Engineer: A protein surface that mixes charged, polar and greasy side chains poses a chemical problem: a binder must strip water from it and repay that cost with well-matched contacts. Our target is a methylated-DNA-[protein]-cysteine S-methyltransferase DNA binding domain-containing protein, and our binder is a nanobody, numbered sequentially along its chain.

Target: MLAMVADIPAGRVATYGDVAALLGSRGARAVGQVMARYGSDVPWWRVVRAGGRPPSGHAASARPHYEAEGVQLRPSDDADGYRIDLAASRWRP

Starting binder: EVQLVESGGGLVQPGGSLRLSCVGSGRTTSRSSMGWYRQAPGQEPEFLARIFLIGTLDYADSVKGRFTISRDLAKSTVYLQMDYLKPEDTAVYYCNASPGYFGPIAWGQGTQVTVSS

Here is the predicted structure of the unmutated complex.
């Protein structure tokens, strides 16, 4: 799992469900648990929630990474303030 | 609290090499992933490379094969070895520290790299 997240290119993102599907049927919750424990060992901001929501509680800390990597963002009304434009930036390995 | 100081920039001819250093205060290099970025005048910052706590390496495609990130934990230093430099590599180079999933990003002040004949 960590090696797969490390393979997500700069400028691209995957959802937790995308990562789970690539690992062969681990649920998105299991991916979230590994990310919470080992996320500092991988480009954690490149793994996002469904609908392009930034990692829960980390919209502000993730945003500079998206901007420096050319990830396209859209304004959002919610507490995060923005969404990742998945159509533009979703990783299709 | 967290302080990062870049050095090693300068003027170099095309095809040349430079080694940049980023010295971090305290335990920064052992508790944070460390990255290198650059910004040319009038451009957005560009991600170059990052080294994570367990040694995982991440490179932008634009520099893969020419740039190498490394670290020396005993010296609290992260390096960027830049080979086969081109005029397009001219920029201010910055290091940053991301101290975990939730922590704030700390940035250095930058070091100028100029590649010209």
């Amino acid at each position: 799992m960590l090696a797969m997240v490390a393979d997500i290119p700069a400028g691209r993102v995957a959802t937790y469900g995308d990562v789970a599907a690539l690992l062969g049927s681990r649920g998105a919750r299991a991916v979230g648990q590994v990310m919470a424990r080992y996320g500092s060992d991988v480009p954690w901001w490149r793994v996002v929630r469904a609908g392009g929501r930034p990692p829960s509680g980390h919209a502000a800390s993730a945003r500079p990474h998206y901007e420096a990597e050319g990830v396209q963002l859209r304004p959002s009304d919610d507490a995060d303030g923005y969404r990742i434009d998945l159509a533009a930036s979703r990783w299709r390995p | 609290e967290v302080q990062l100081v870049e050095s090693g920039g300068g003027l170099v001819q095309p095809g040349g090499s430079l080694r940049l250093s980023c010295v971090g205060s305290g335990r920064t290099t052992s508790r944070s992933s460390m990255g290198w970025y650059r910004q040319a005048p009038g451009q957005e910052p560009e991600f170059l490379a990052r080294i994570f706590l367990i040694g995982t390496l991440d490179y932008a495609d634009s520099v893969k094969g020419r740039f190498t990130i490394s670290r020396d934990l005993a010296k609290s230093t992260v390096y960027l070895q830049m080979d086969y430099l081109k005029p397009e590599d001219t920029a201010v180079y910055y290091c940053n520290a991301s101290p975990g999933y939730f922590g704030p990003i700390a940035w250095g002040q930058g070091t100028q790299v100029t590649v010209s004949s």

Analyst: Every structure and binding effect we discuss is computed, not measured. Each variant is compared with the incumbent, the best design so far. At first that is the starting binder, which has no reliable placement on the target.

Engineer: If I54V goes into the binder's CDR2 loop, is the predicted complex more or less stable?

Analyst: About equally stable. Valine keeps isoleucine's branched, nonpolar shape with one carbon fewer. Neither version docks convincingly, and the starting binder stays.

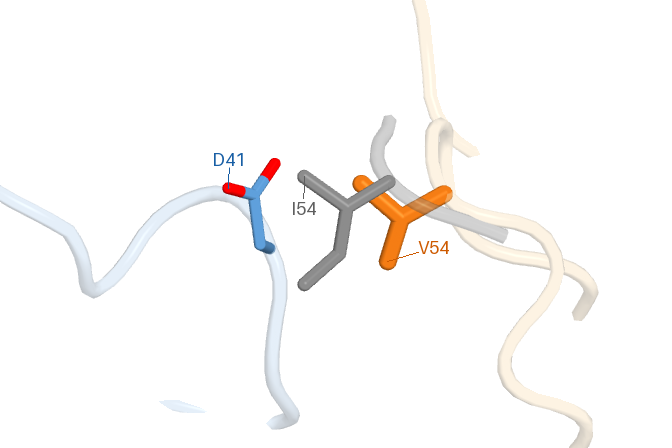
I54V near target Asp41, with the old side chain gray, the new one orange and target residues blue. The close-ups each come from a single predicted structure, whose polar contacts are dashed; only those that persist from model to model count as bonds in the text.

Engineer: Is S98F, in CDR3, predicted to improve on the incumbent?

Analyst: No, it is a step backward. A large aromatic ring replaces a small hydroxyl side chain. There may be too little room for it, but neither design has a trustworthy pose in which to check.

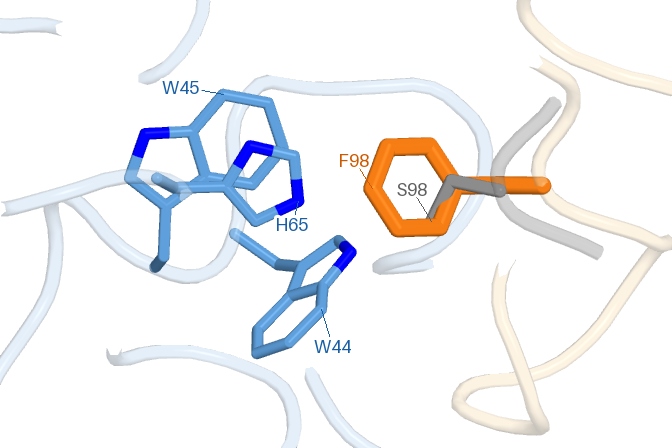
S98F with target Trp44, Trp45 and His65.

Engineer: Is the predicted effect of F52Y with G100L on affinity positive, negative or null?

Analyst: Negative. The binder gains a hydroxyl on a CDR2 ring and loses a flexible glycine in CDR3. Either could be costly, and the uncertain docking cannot separate them.

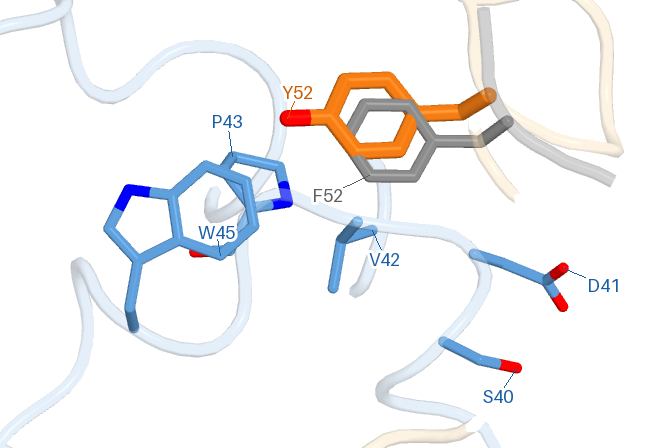
F52Y with target Ser40, Asp41, Val42, Pro43 and Trp45.

Engineer: Could S33R, in CDR1, weaken the interaction?

Analyst: Yes, it is predicted to. Arginine brings length and positive charge where serine has neither. The binder still lacks a settled position, so no contact explains the loss.

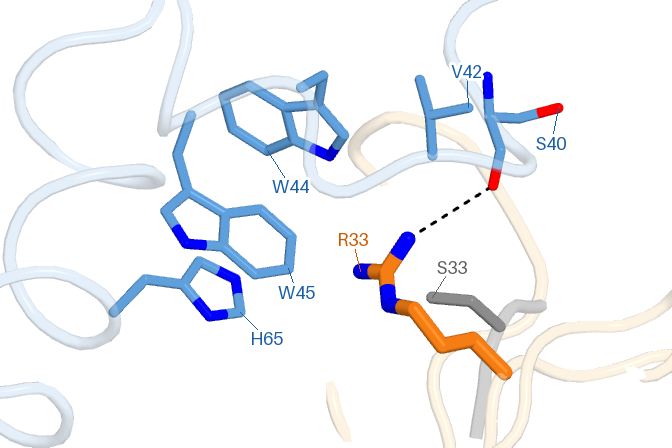
S33R with target Ser40, Val42, Trp44, Trp45 and His65.

Engineer: With F52Y and S98T together, does modelled stability rise or fall?

Analyst: It falls, and the pose remains unresolved. Both additions are small, a hydroxyl in CDR2 and a methyl in CDR3. Tyrosine at binder position 52 now appears in two losing pairs, which is suggestive, though it is never alone.

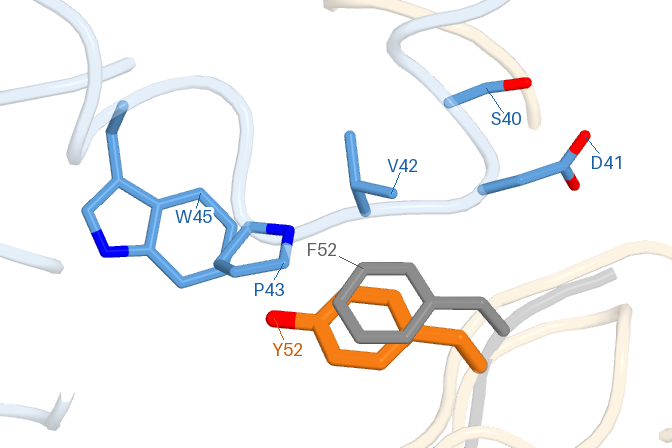
F52Y with target Ser40, Asp41, Val42, Pro43 and Trp45.

Engineer: Do the predictions put F52K with Y101G ahead of the incumbent?

Analyst: No, behind it. The binder gives up two aromatic rings, one in CDR2 for a charged chain and one in CDR3 for glycine. That may remove useful surface for burial, but there are no dependable contacts to confirm it.

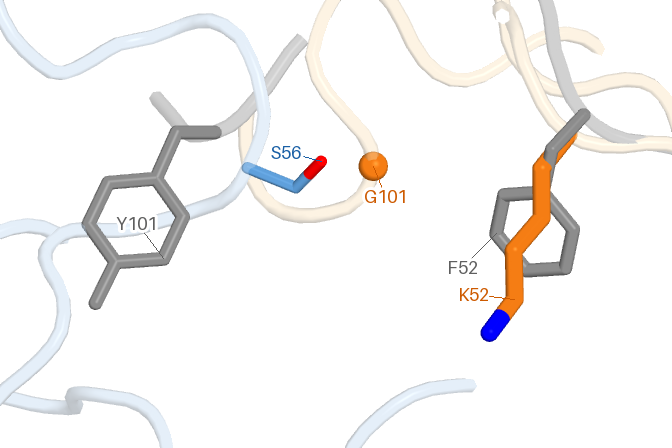
Y101G and F52K with target Ser56, the old binder overlaid on the new pose.

Engineer: Which way do F52N and L53N together move the expected affinity?

Analyst: Down. Two neighbouring hydrophobic residues in CDR2 become amides, which are costly to bury without hydrogen-bond partners. That is only a possible cause, since the docking stays uncertain.

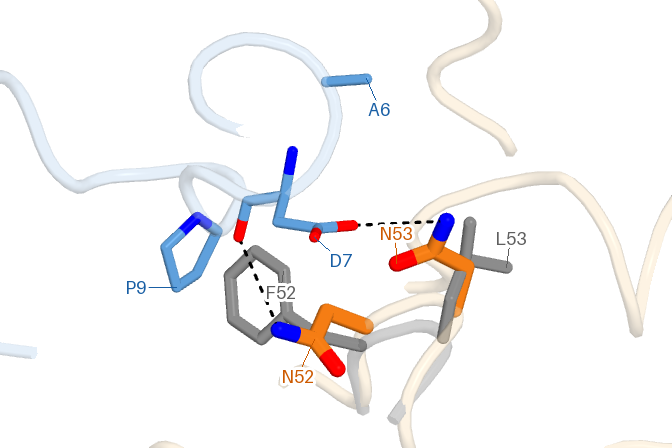
F52N and L53N with target Ala6, Asp7 and Pro9, the old binder overlaid on the new pose.

Engineer: Might T56F loosen the complex?

Analyst: Unlikely; predicted binding stays similar. This CDR2 position accepts a much larger, greasier side chain, but the binder is no more clearly placed. The incumbent stands.

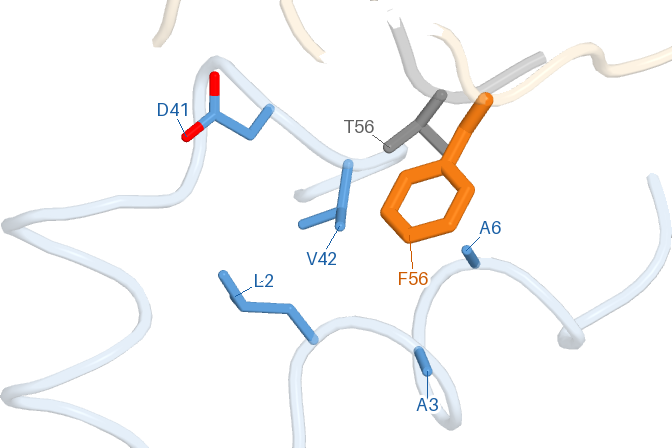
T56F with target Leu2, Ala3, Ala6, Asp41 and Val42.

Engineer: If I54T and T56L both go in, is the computed complex more or less stable?

Analyst: About equally stable, although a credible pose now appears. Binder Thr54 rests against target Asp41, and binder Leu56 meets target Ala6 and Val42, a reasonable nonpolar match. The contacts bring no clear advantage, so the pair is not kept.

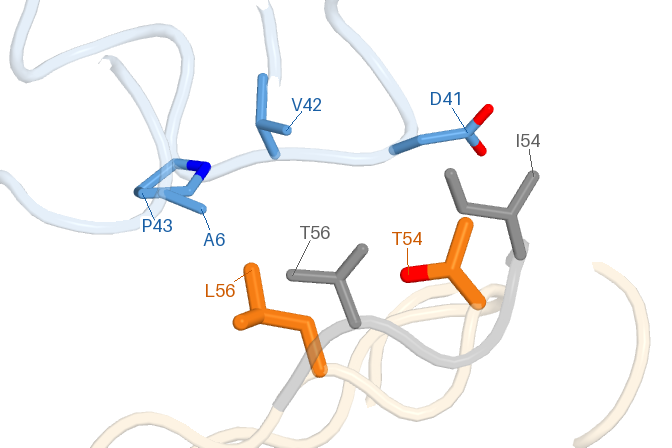
T56L and I54T with target Ala6, Asp41, Val42 and Pro43.

Engineer: Is D58M with F102Q a predicted improvement?

Analyst: No, a setback. The binder loses a negative charge in CDR2 and trades a CDR3 ring for an amide. With no reliable pose before or after, neither mutation can be singled out.

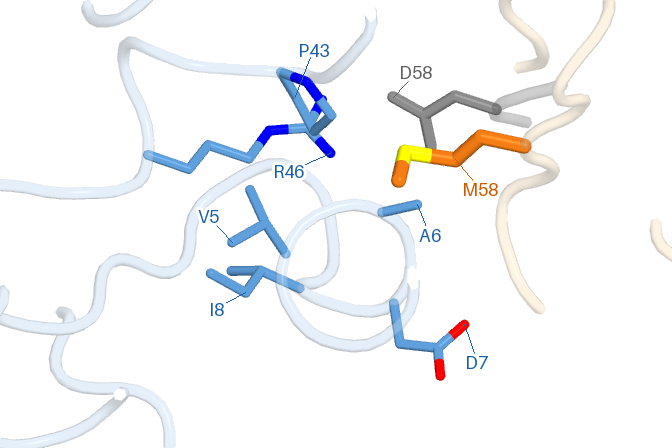
D58M with target Val5, Ala6, Asp7, Ile8, Pro43 and Arg46.

Engineer: What sign does the computed effect of S98I on affinity take?

Analyst: Negative, again without a settled pose. Phenylalanine and isoleucine each lose alone at binder position 98, and threonine loses in a pair. All are bigger and greasier than serine, so I infer that a small polar residue suits this spot.

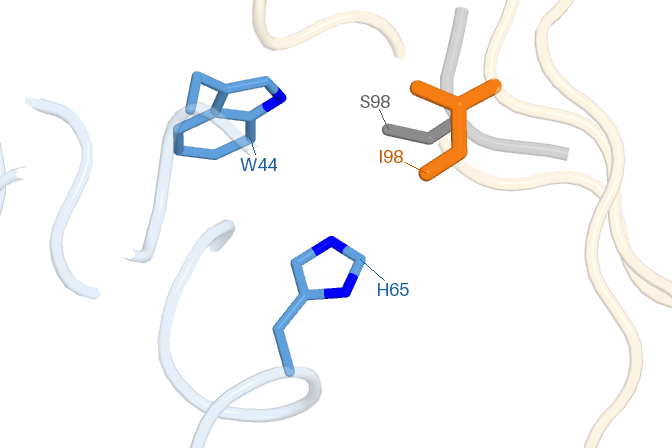
S98I with target Trp44 and His65.

Engineer: Could L53R weaken the interaction?

Analyst: Unlikely; it is predicted to strengthen it. The binder goes from an uncertain placement to a defined one, with its CDR2 Arg53 forming a salt bridge to Asp41 on a target helix. Leucine has nothing to offer a carboxylate, whereas arginine supplies opposite charge and hydrogen-bond donors, which plausibly anchors the loop. This variant becomes the incumbent.

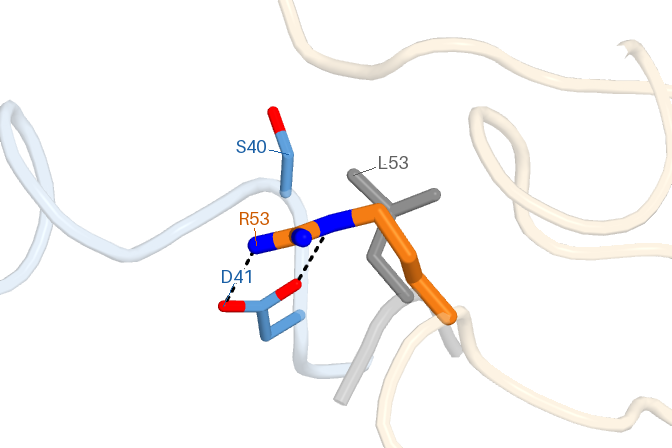
L53R with target Ser40 and Asp41.

Engineer: Add Y101P and I105L, both in CDR3. Is the predicted complex more or less stable?

Analyst: Far more stable. Binder Tyr101 in the incumbent hydrogen-bonds to the backbone of target Met35 and lies against target Gly39, Trp44 and His58. Pro101 gives those up and only grazes target Ser40. However, binder Phe102 now settles onto target Ala36, Gly39 and Trp44, where small helix residues and a tryptophan offer a good bed for a ring.

Binder Leu105 also sits against target His65, which isoleucine only brushes, and binder Asp58 loses an unfavourable approach to target Glu69. Proline may shape the loop while leucine supports it, but the credit belongs to the pair. Both are carried forward.

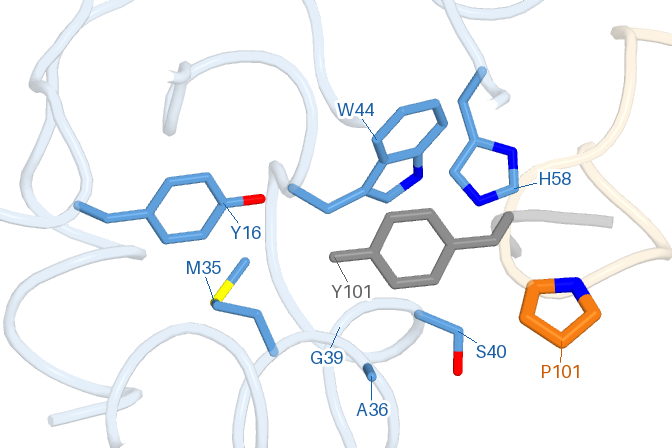
Y101P with target Tyr16, Met35, Ala36, Gly39, Ser40, Trp44 and His58.

Engineer: Is I54L predicted to beat that incumbent?

Analyst: No, they are roughly equal. Either isomer in CDR2 leans on target Asp41, so the position of the branch seems to matter little. Isoleucine stays.

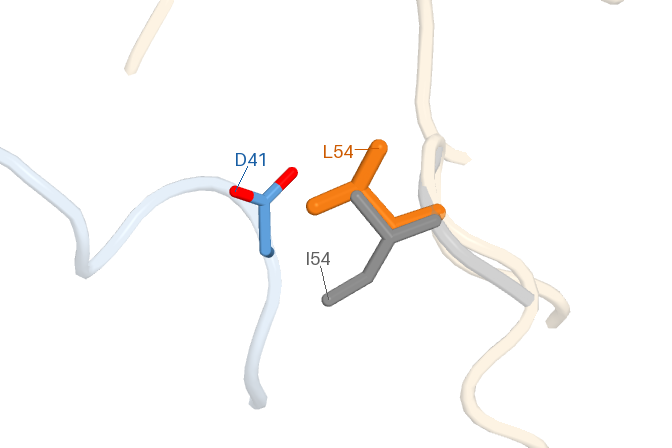
I54L with target Asp41.

Engineer: Is the modelled effect of S32N, in CDR1, positive, negative or null?

Analyst: Strongly negative, though neither serine nor asparagine holds a lasting contact with the target. The difference appears in CDR3, where binder Phe102 leaves target Ala36, Gly39 and Trp44. Binder Pro101 instead meets target Trp44 and His58, with a backbone hydrogen bond to target Ser61.

Proline looks like a poor substitute for the aromatic ring there. The binder's Ser32 may help maintain the loop arrangement, but the contacts do not show how.

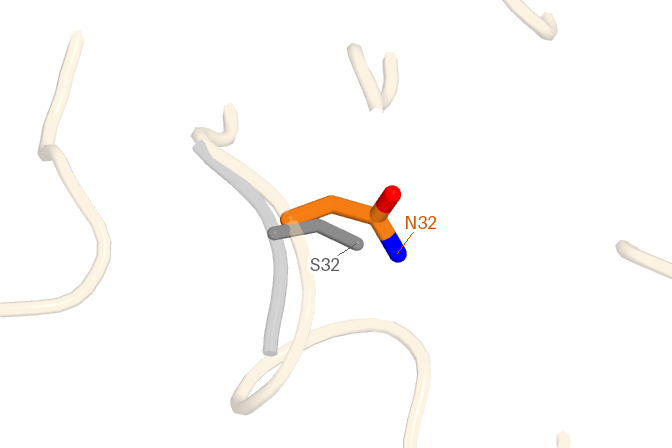
S32N, with no target residue close enough to be drawn.

Engineer: Could L105T weaken binding?

Analyst: Yes, the predicted loss is large. The shorter, more polar threonine loses leucine's contact with target His65. Binder Phe102 again comes off target Ala36, Gly39 and Trp44, binder Pro101 shifts onto target Trp44 and His58, and binder Asp58 nears the like charge of target Glu69. I infer that leucine's reach and shape help hold CDR3 in register, so it stays.

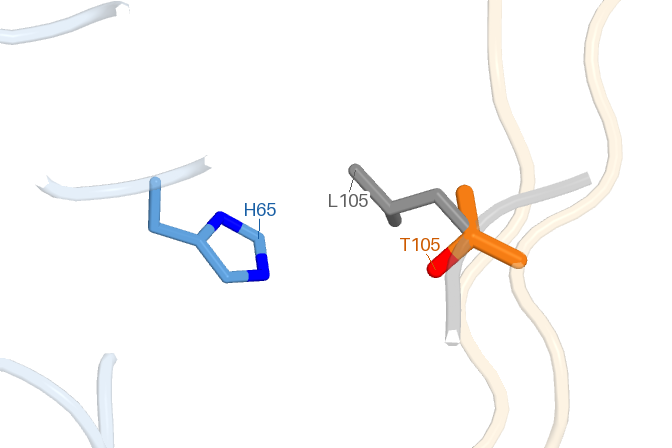
L105T with target His65.

Engineer: If I54L goes in alongside P99L, is the modelled complex more or less stable?

Analyst: More stable. Binder position 54 still rests on target Asp41, and position 99 in CDR3 has no persistent target contact as proline or leucine. Binder Phe102 adds a contact with target Ser40, while binder Asp58 comes close to target Glu69, evidently a tolerable cost.

Since I54L alone is neutral on the same incumbent, the gain probably comes from P99L or from the combination. Removing proline's backbone constraint may let the loop seat better. The pair makes the new incumbent.

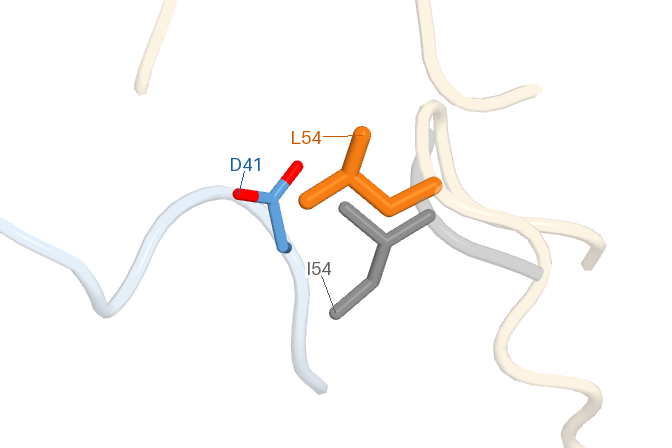
I54L with target Asp41.

Engineer: Is F52L with T56K, both in CDR2, a predicted improvement?

Analyst: No, a large step backward, and the binder loses its reliable pose. In the incumbent, binder Phe52 spreads across target Asp41, Val42, Pro43 and Trp45, whereas binder Thr56 only skims target Ala6 and Asp41. Losing the broad ring is a plausible cause, but lysine's new charge could also contribute. Neither mutation is kept.

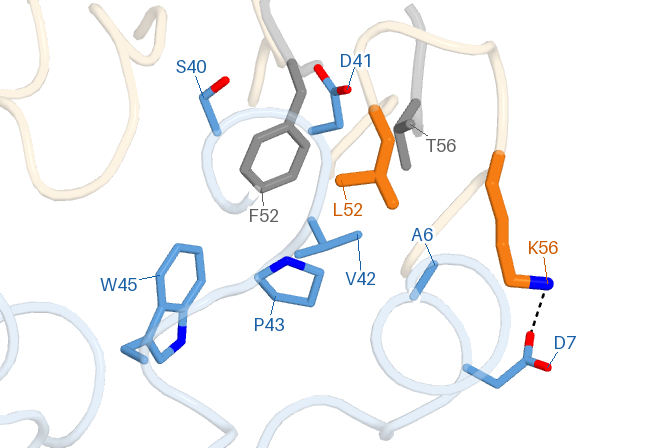
F52L and T56K with target Ala6, Asp7, Ser40, Asp41, Val42, Pro43 and Trp45.

Engineer: Which design comes out best overall?

Analyst: The one carrying L53R, I54L, P99L, Y101P and I105L. It is predicted to bind far better than the start, and its modelled interface is well defined.

Final binder: EVQLVESGGGLVQPGGSLRLSCVGSGRTTSRSSMGWYRQAPGQEPEFLARIFRLGTLDYADSVKGRFTISRDLAKSTVYLQMDYLKPEDTAVYYCNASLGPFGPLAWGQGTQVTVSS

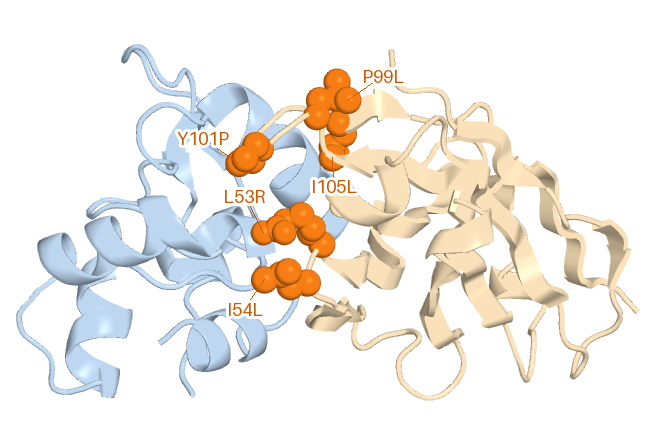
The whole final complex, with the target pale blue, the binder pale orange and side chains that differ from the start as orange spheres.

Engineer: What does this target want from a binder?

Analyst: The predictions favor two aromatic anchors and a well-placed positive charge. Binder Phe52 covers target Asp41, Val42, Pro43 and Trp45, while binder Arg53 pairs with that same aspartate. Binder Phe102 contacts target Ala36, Gly39, Ser40, Trp44 and His58, and makes a backbone hydrogen bond to target Ser61. Leucine at binder position 105 supplies a nonpolar contact with target His65.

The framework takes part too, although no variant tests it. Binder Tyr37 touches target Ala68, and binder Phe47 lies against target Ala10, Ala68 and Glu69, sharing a backbone hydrogen bond with Ala68. In CDR2, binder Asp58 forms a salt bridge with target Arg46 despite the nearby Glu69, and binder position 54 tolerates several aliphatic side chains.

The predictions also favor keeping the binder's serines at 32, 33 and 98, and the CDR3 combination of Leu99, Pro101 and Leu105. They argue against a short polar residue at 105 and against replacing Phe52, though every replacement there comes with a second mutation. Above all, they warn against changes that pull the binder's Phe102 off the target's Trp44 patch, even from positions that make no steady target contact.